# Editing a minibinder against RuvA

The target is Holliday junction branch migration complex subunit RuvA, from Chloroflexota.

Target sequence: MIGYLEGTLLHKTEDTLLINVGGVGYKVRVPTHVAAEAGAVGATVRLFIHTYVRENEISLYGFRTEEELNLFELLLGVSGIGPKVAITCLSTLDPVTITNAIVNDQADLLTRIPGIGKRTAQRIVLDLKNKVETTGLDLLPAATTDSDAIEALTALGYSIQEAQHALQGLPPDLPLEDKIFRALQRLAE

Starting minibinder: SERETLRAARRVHREYAREARRLQRRVAANPGLRPRLQRSIEQKQRIARALRLVAERYAVMVANQ

Backbone model:
Amino acid sequence: MIGYLEGTLLHKTEDTLLINVGGVGYKVRVPTHVAAEAGAVGATVRLFIHTYVRENEISLYGFRTEEELNLFELLLGVSGIGPKVAITCLSTLDPVTITNAIVNDQADLLTRIPGIGKRTAQRIVLDLKNKVETTGLDLLPAATTDSDAIEALTALGYSIQEAQHALQGLPPDLPLEDKIFRALQRLAE
Amino acid sequence: SERETLRAARRVHREYAREARRLQRRVAANPGLRPRLQRSIEQKQRIARALRLVAERYAVMVANQ
């Protein structure tokens, strides 16, 4: 089982990296932000790896942090979630926003993720709340979590990407209504 | 437009307020559900309140045009 890779980037797509480790090329499936941040061909890449093994498949999934890897593995444990949907979750929302949504029972926010319907979102919350608390993922440091504001903005008709962009840089201790109001002013520009 | 945003904020306020009341009725009918539903009720109420306040600000802006 492969748990970590460090090597040289040979090729990348939007969601895969080909990594040379001592003359062996590992093809690794990654969240879109990991591919975007991997740098140019020739750059050093360091990834935490989940080895996914089925009767007719060996696939590698890679993450920038151990926290992302742990959350991916928790999501895989939920009935109805395979590796592709789990990758989509981590491509759509950052780990802190996902874990906060789970702890606070925000199934409606999770339905905004492609491939996750209402039943699956409820199952994620039910199945993972205690597991997130047990693993310490709900105690991740200090990125300001805006899960209520993101949910409100997406309920107003904006995409998750638009909502996240509009909330960037706002003071973390603003009242929720002020976060939403200021984000709406930015989205109108 | 500000008018479109006002309408959307009022709609979402009403949707979240309605859902919070629905969940509260479920707990009233079966108090054993409170530990499972209380965080969701509070979250719906936070969003409903926030959007009421956002709508109030937009209503003032629209009225001043």

Nothing here is measured experimentally: all structures and effects on binding are computational predictions.

## Step 1: R11I+K44R+L51H

These edits are predicted to be harmless, and the starting design remains the reference, the best design so far. On binder helix 1, I11 gives up a faint contact with target A155 and L156. On helix 2, R44 trades salt bridges to target D108 and E151 for a backbone hydrogen bond to D105. H51 leaves target I180 but hydrogen-bonds to the A152 backbone. Gains may offset losses.

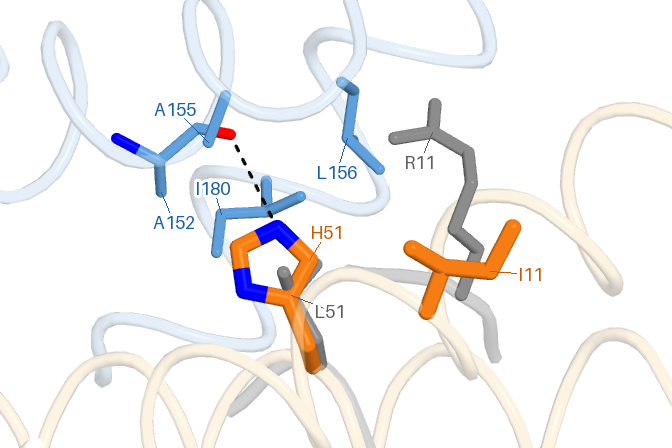
L51H and R11I near target A152, A155, L156 and I180, with old side chains gray, new ones orange and target residues blue. Only one of the repeated predictions is pictured each time, with dashes for its possible hydrogen bonds; the description keeps to bonds found in a majority of the models.

## Step 2: V12K

This edit is predicted to be neutral and is not kept. Lysine lies against target A155 and L156 as valine does, so its hydrocarbon stem probably serves the same purpose.

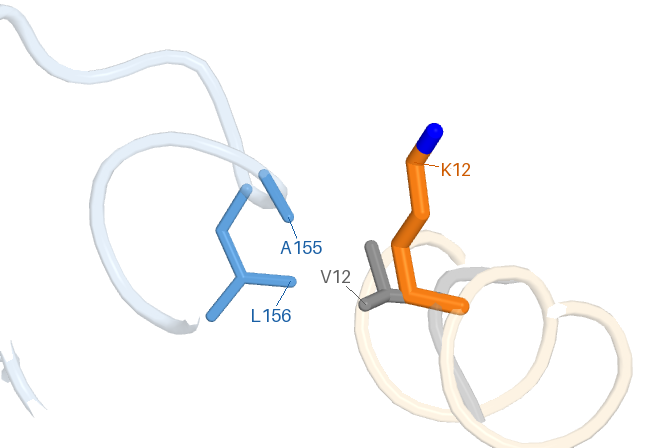
V12K beside target A155 and L156.

## Step 3: A8K+R11N+L53I

Again the prediction is harmless, and the reference stands. Binder position 8 still only grazes target L156, N11 makes no lasting contact, and I53 meets target E177 as leucine does. The interface seems to ask little of these side chains.

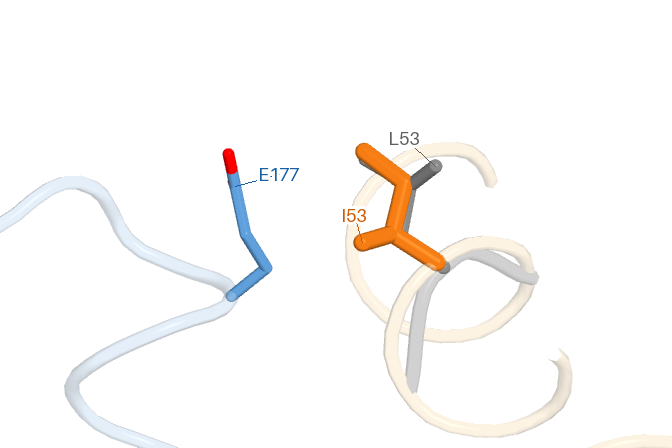
L53I beside target E177.

## Step 4: V12I+Q43S+V54R

The combination is predicted to make no real difference and is set aside. I12 keeps target A155 but loses L156. The shorter S43 hydrogen-bonds to target Q106 and D148 rather than D148 and E151. R54 exchanges nonpolar contact with target I180 for contact with F181 and a salt bridge to E177.

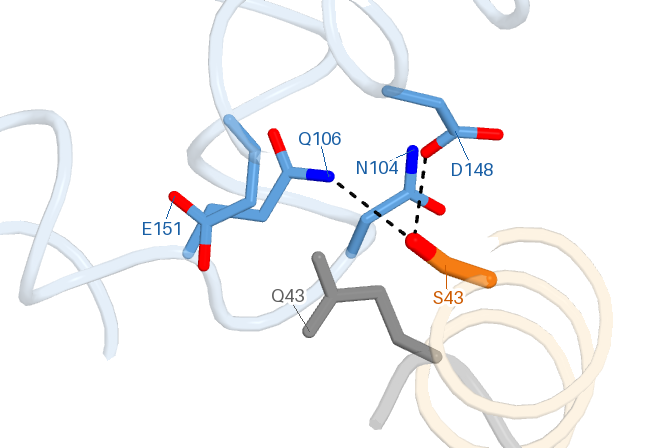
Q43S among target N104, Q106, D148 and E151.

## Step 5: R39Q+A50L+R57I

Predicted to be harmless, these edits leave the reference in place. Q39 loses the salt bridge to target E133, but replaces an unfavorable approach to positively charged K129 with a hydrogen bond. L50 extends to target I180, while I57 keeps F181 and forfeits the D178 salt bridge. Relieved repulsion and added packing may compensate for the lost charge pairs.

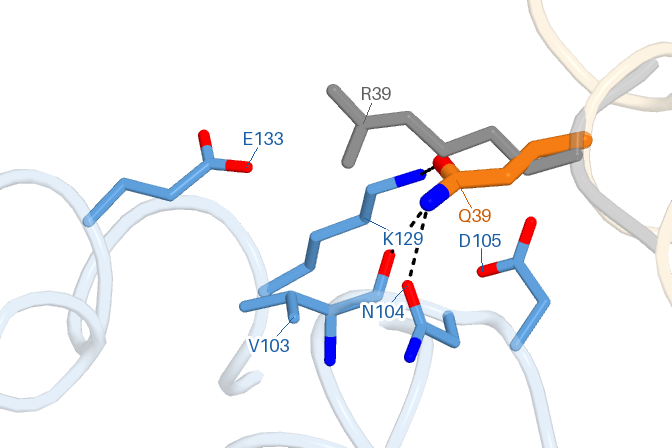
R39Q near target V103, N104, K129 and E133.

## Step 6: R11I+R39M+Q43F

The predicted effect is neutral, so nothing carries forward. I11 again sits clear of the target. M39 rests against target V103, shedding both the attraction to E133 and the repulsion from K129. F43 replaces hydrogen bonds with broad contact across target N104, Q106, D148 and E151, suggesting that glutamine's bonds are dispensable.

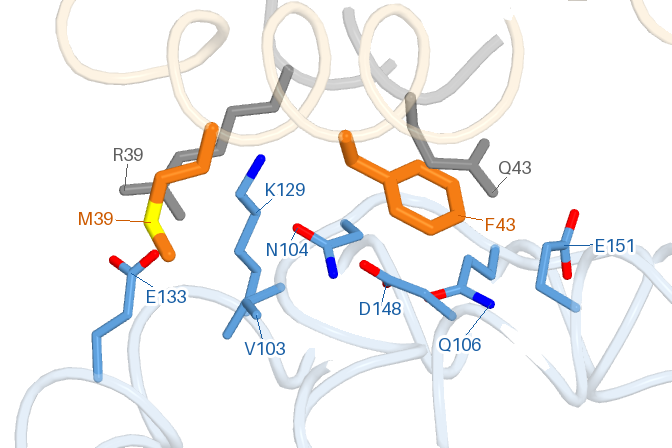
Q43F and R39M near target V103, Q106, E133, D148 and E151.

## Step 7: V62I

This edit is predicted to be harmless and is not adopted. Neither side chain, near the end of binder helix 2, engages the target consistently.

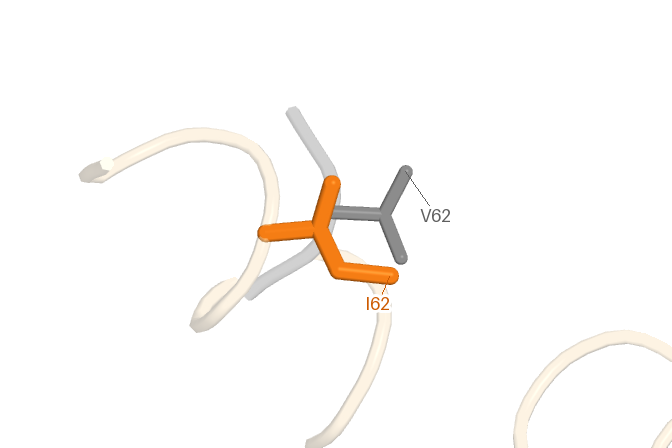
V62I, with no target residue close enough to draw.

## Step 8: A9L+R36Q+Q43S

Together these edits are predicted to be helpful, giving a new reference. Where alanine only brushes target L156, L9 reaches both L156 and L184. Q36, like arginine, just skims target D105, and S43 gives up glutamine's hydrogen bonds for light contacts. Better coverage of the target's leucines is a plausible explanation, but no edit is tested alone.

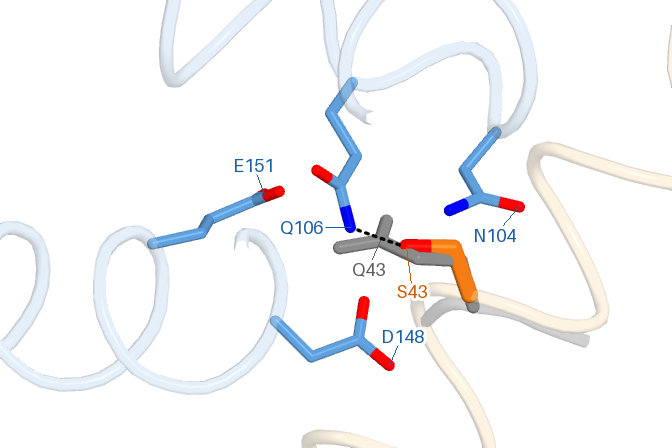
Q43S with target N104, Q106, D148 and E151.

## Step 9: I47L

This edit is predicted to be helpful, and the reference now includes it. Leucine keeps contact with target D148 and E151 but loses A152, which does not itself explain the gain. Elsewhere, binder R39 gains a salt bridge to target D138, and the binder's Q36 backbone hydrogen-bonds to target K129. Moving the side chain's branch point may let helix 2 settle differently.

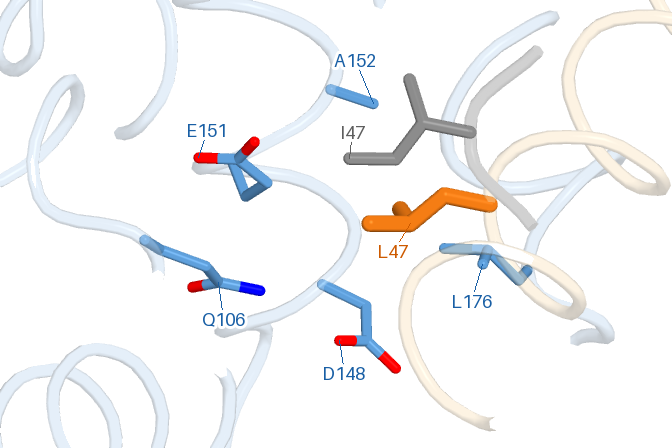
I47L among target Q106, D148, E151, A152 and L176.

## Step 10: V12W+R39F+L53H

This set is predicted to be very harmful and is discarded. W12 hydrogen-bonds to the backbone of target A155 but loses L156, and H53 hardly reaches target E177. F39 touches target N104 but cannot form arginine's salt bridges to E133 and D138. Losing those bridges is a likely cost, though the other edits may share responsibility.

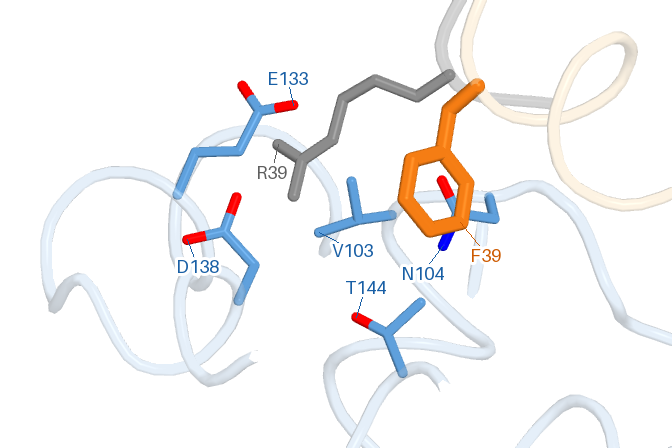
R39F near target V103, N104, E133 and D138.

## Step 11: S40R

A strongly harmful effect is predicted, so serine stays. S40 nestles against target N104 and hydrogen-bonds to K129. Arginine abandons both for a salt bridge to target D105, while binder K44 loses its bond to the D105 backbone. A long, positive side chain probably fits poorly this close to the target's lysine, despite the new charge pair.

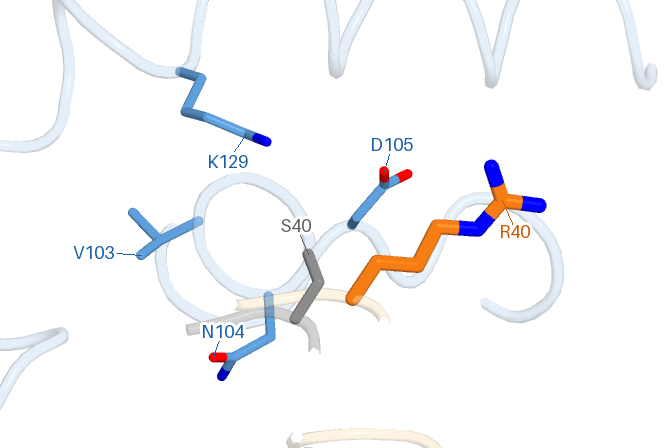
S40R near target V103, N104, D105 and K129.

## Step 12: Y58F

Removing this hydroxyl is predicted to be harmless, and the reference is unchanged. The hydrogen bond to target Q185 disappears, but the ring still lies against F181 and L184. The ring therefore seems the more useful part.

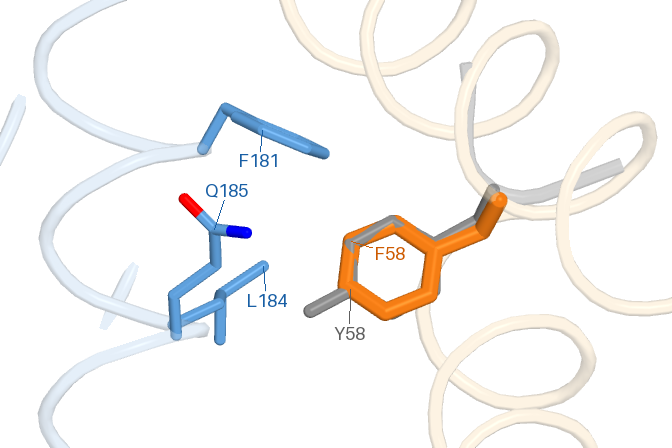
Y58F beside target F181, L184 and Q185.

## Step 13: Y16N

This edit is predicted to be severely harmful and is rejected. Tyrosine reaches from helix 1 to lean on target E151 and hydrogen-bond to it. Asparagine is also polar, but apparently too short to do either. Binder R39, K44 and L51 lose contacts too, suggesting that Y16 steadies the wider interface.

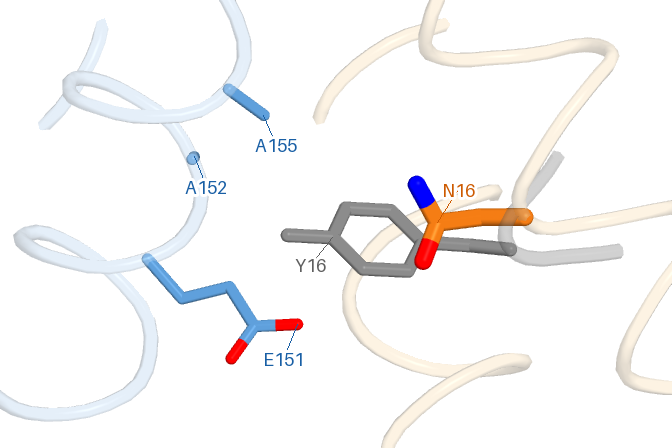
Y16N near target E151, A152 and A155.

## Step 14: A8V

The edit is predicted to be neutral, and alanine is retained. Valine firms up a marginal contact with target L156, perhaps to little effect because binder L9 and V12 already cover that residue.

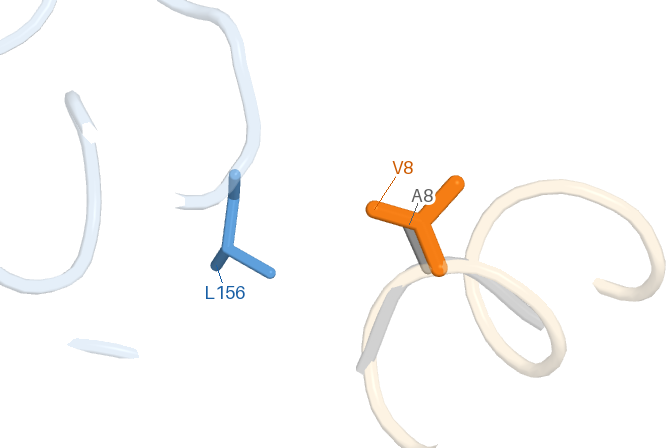
A8V beside target L156.

## Step 15: R39K

This conservative swap is predicted to be harmful, so arginine stays. Lysine preserves the salt bridges to target E133 and D138 and the contact with V103, but fits less closely against D138. In this reference, arginine's broad, flat guanidinium group may offer something that charge alone does not.

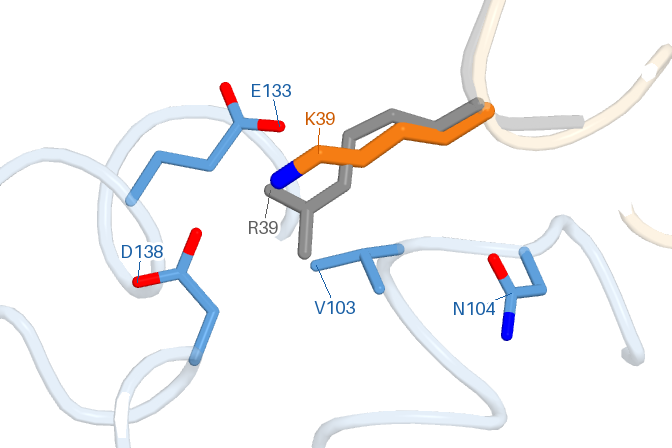
R39K among target V103, N104, E133 and D138.

## Step 16: R39K+L47M+A50V

These edits are predicted to be harmful and are dropped. Here K39 loses the salt bridges to target E133 and D138, turning to D105 and the V103 backbone. M47 adds contact with target A152, and V50 meets L176 and E177 as alanine does. Since R39K is unfavorable alone, it may account for the decline.

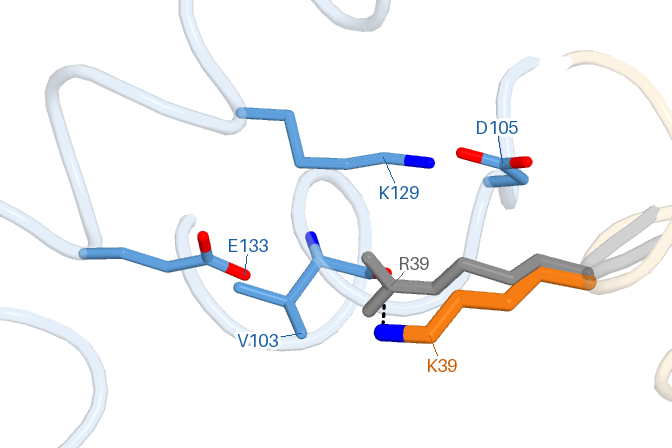
R39K near target V103, D105, K129 and E133, with the old binder superimposed on the new pose.

## Step 17: T5S+L9I+V54A

The prediction for this group is harmless, and the reference holds. S5 loses target L184, and A54 keeps I180 while withdrawing from E177 and F181. I9 still spans target L156 and L184, which may help the interface tolerate the smaller side chains.

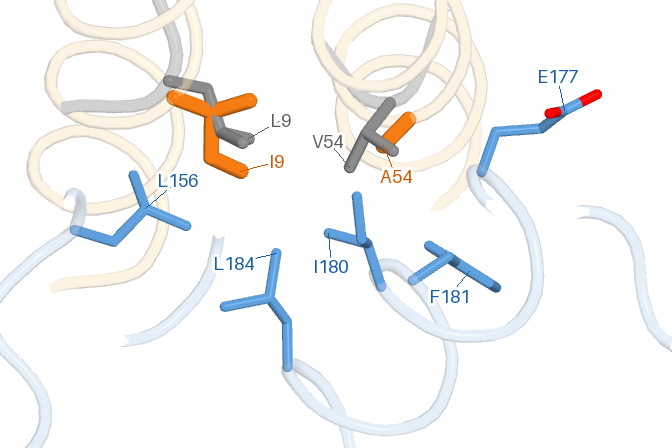
V54A and L9I near target L156, E177, I180, F181 and L184.

## What the predictions favor

The best design comes from step 9 and carries A9L+R36Q+Q43S+I47L. It is predicted to be a large improvement on the start, with a confidently modelled interface.

Final sequence: SERETLRALRRVHREYAREARRLQRRVAANPGLRPQLQRSIESKQRLARALRLVAERYAVMVANQ

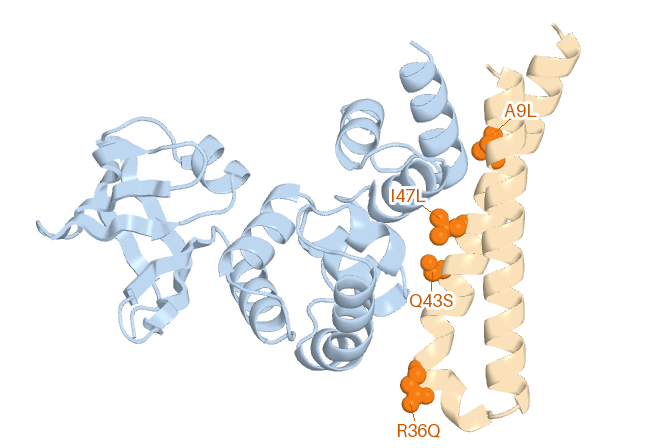
The final complex, with the target pale blue, the binder pale orange and side chains that differ from the start as orange spheres.

The predictions favor nonpolar coverage of the target's helices. Leucine or isoleucine at binder position 9 spans target L156 and L184, and an aromatic ring at 58 meets F181 and L184. Leucine is preferred to isoleucine at 47, beside target D148 and E151. Extra bulk at binder positions 8 and 62 brings no predicted gain.

The polar contacts are more selective. In the final design, the predictions favor tyrosine at binder position 16 for target E151, arginine at 39 for target E133 and D138, and a small hydrogen-bonding serine at 40 for target N104 and K129. They disfavor shortening Y16, replacing R39 even with lysine, and putting a bulky positive side chain at 40.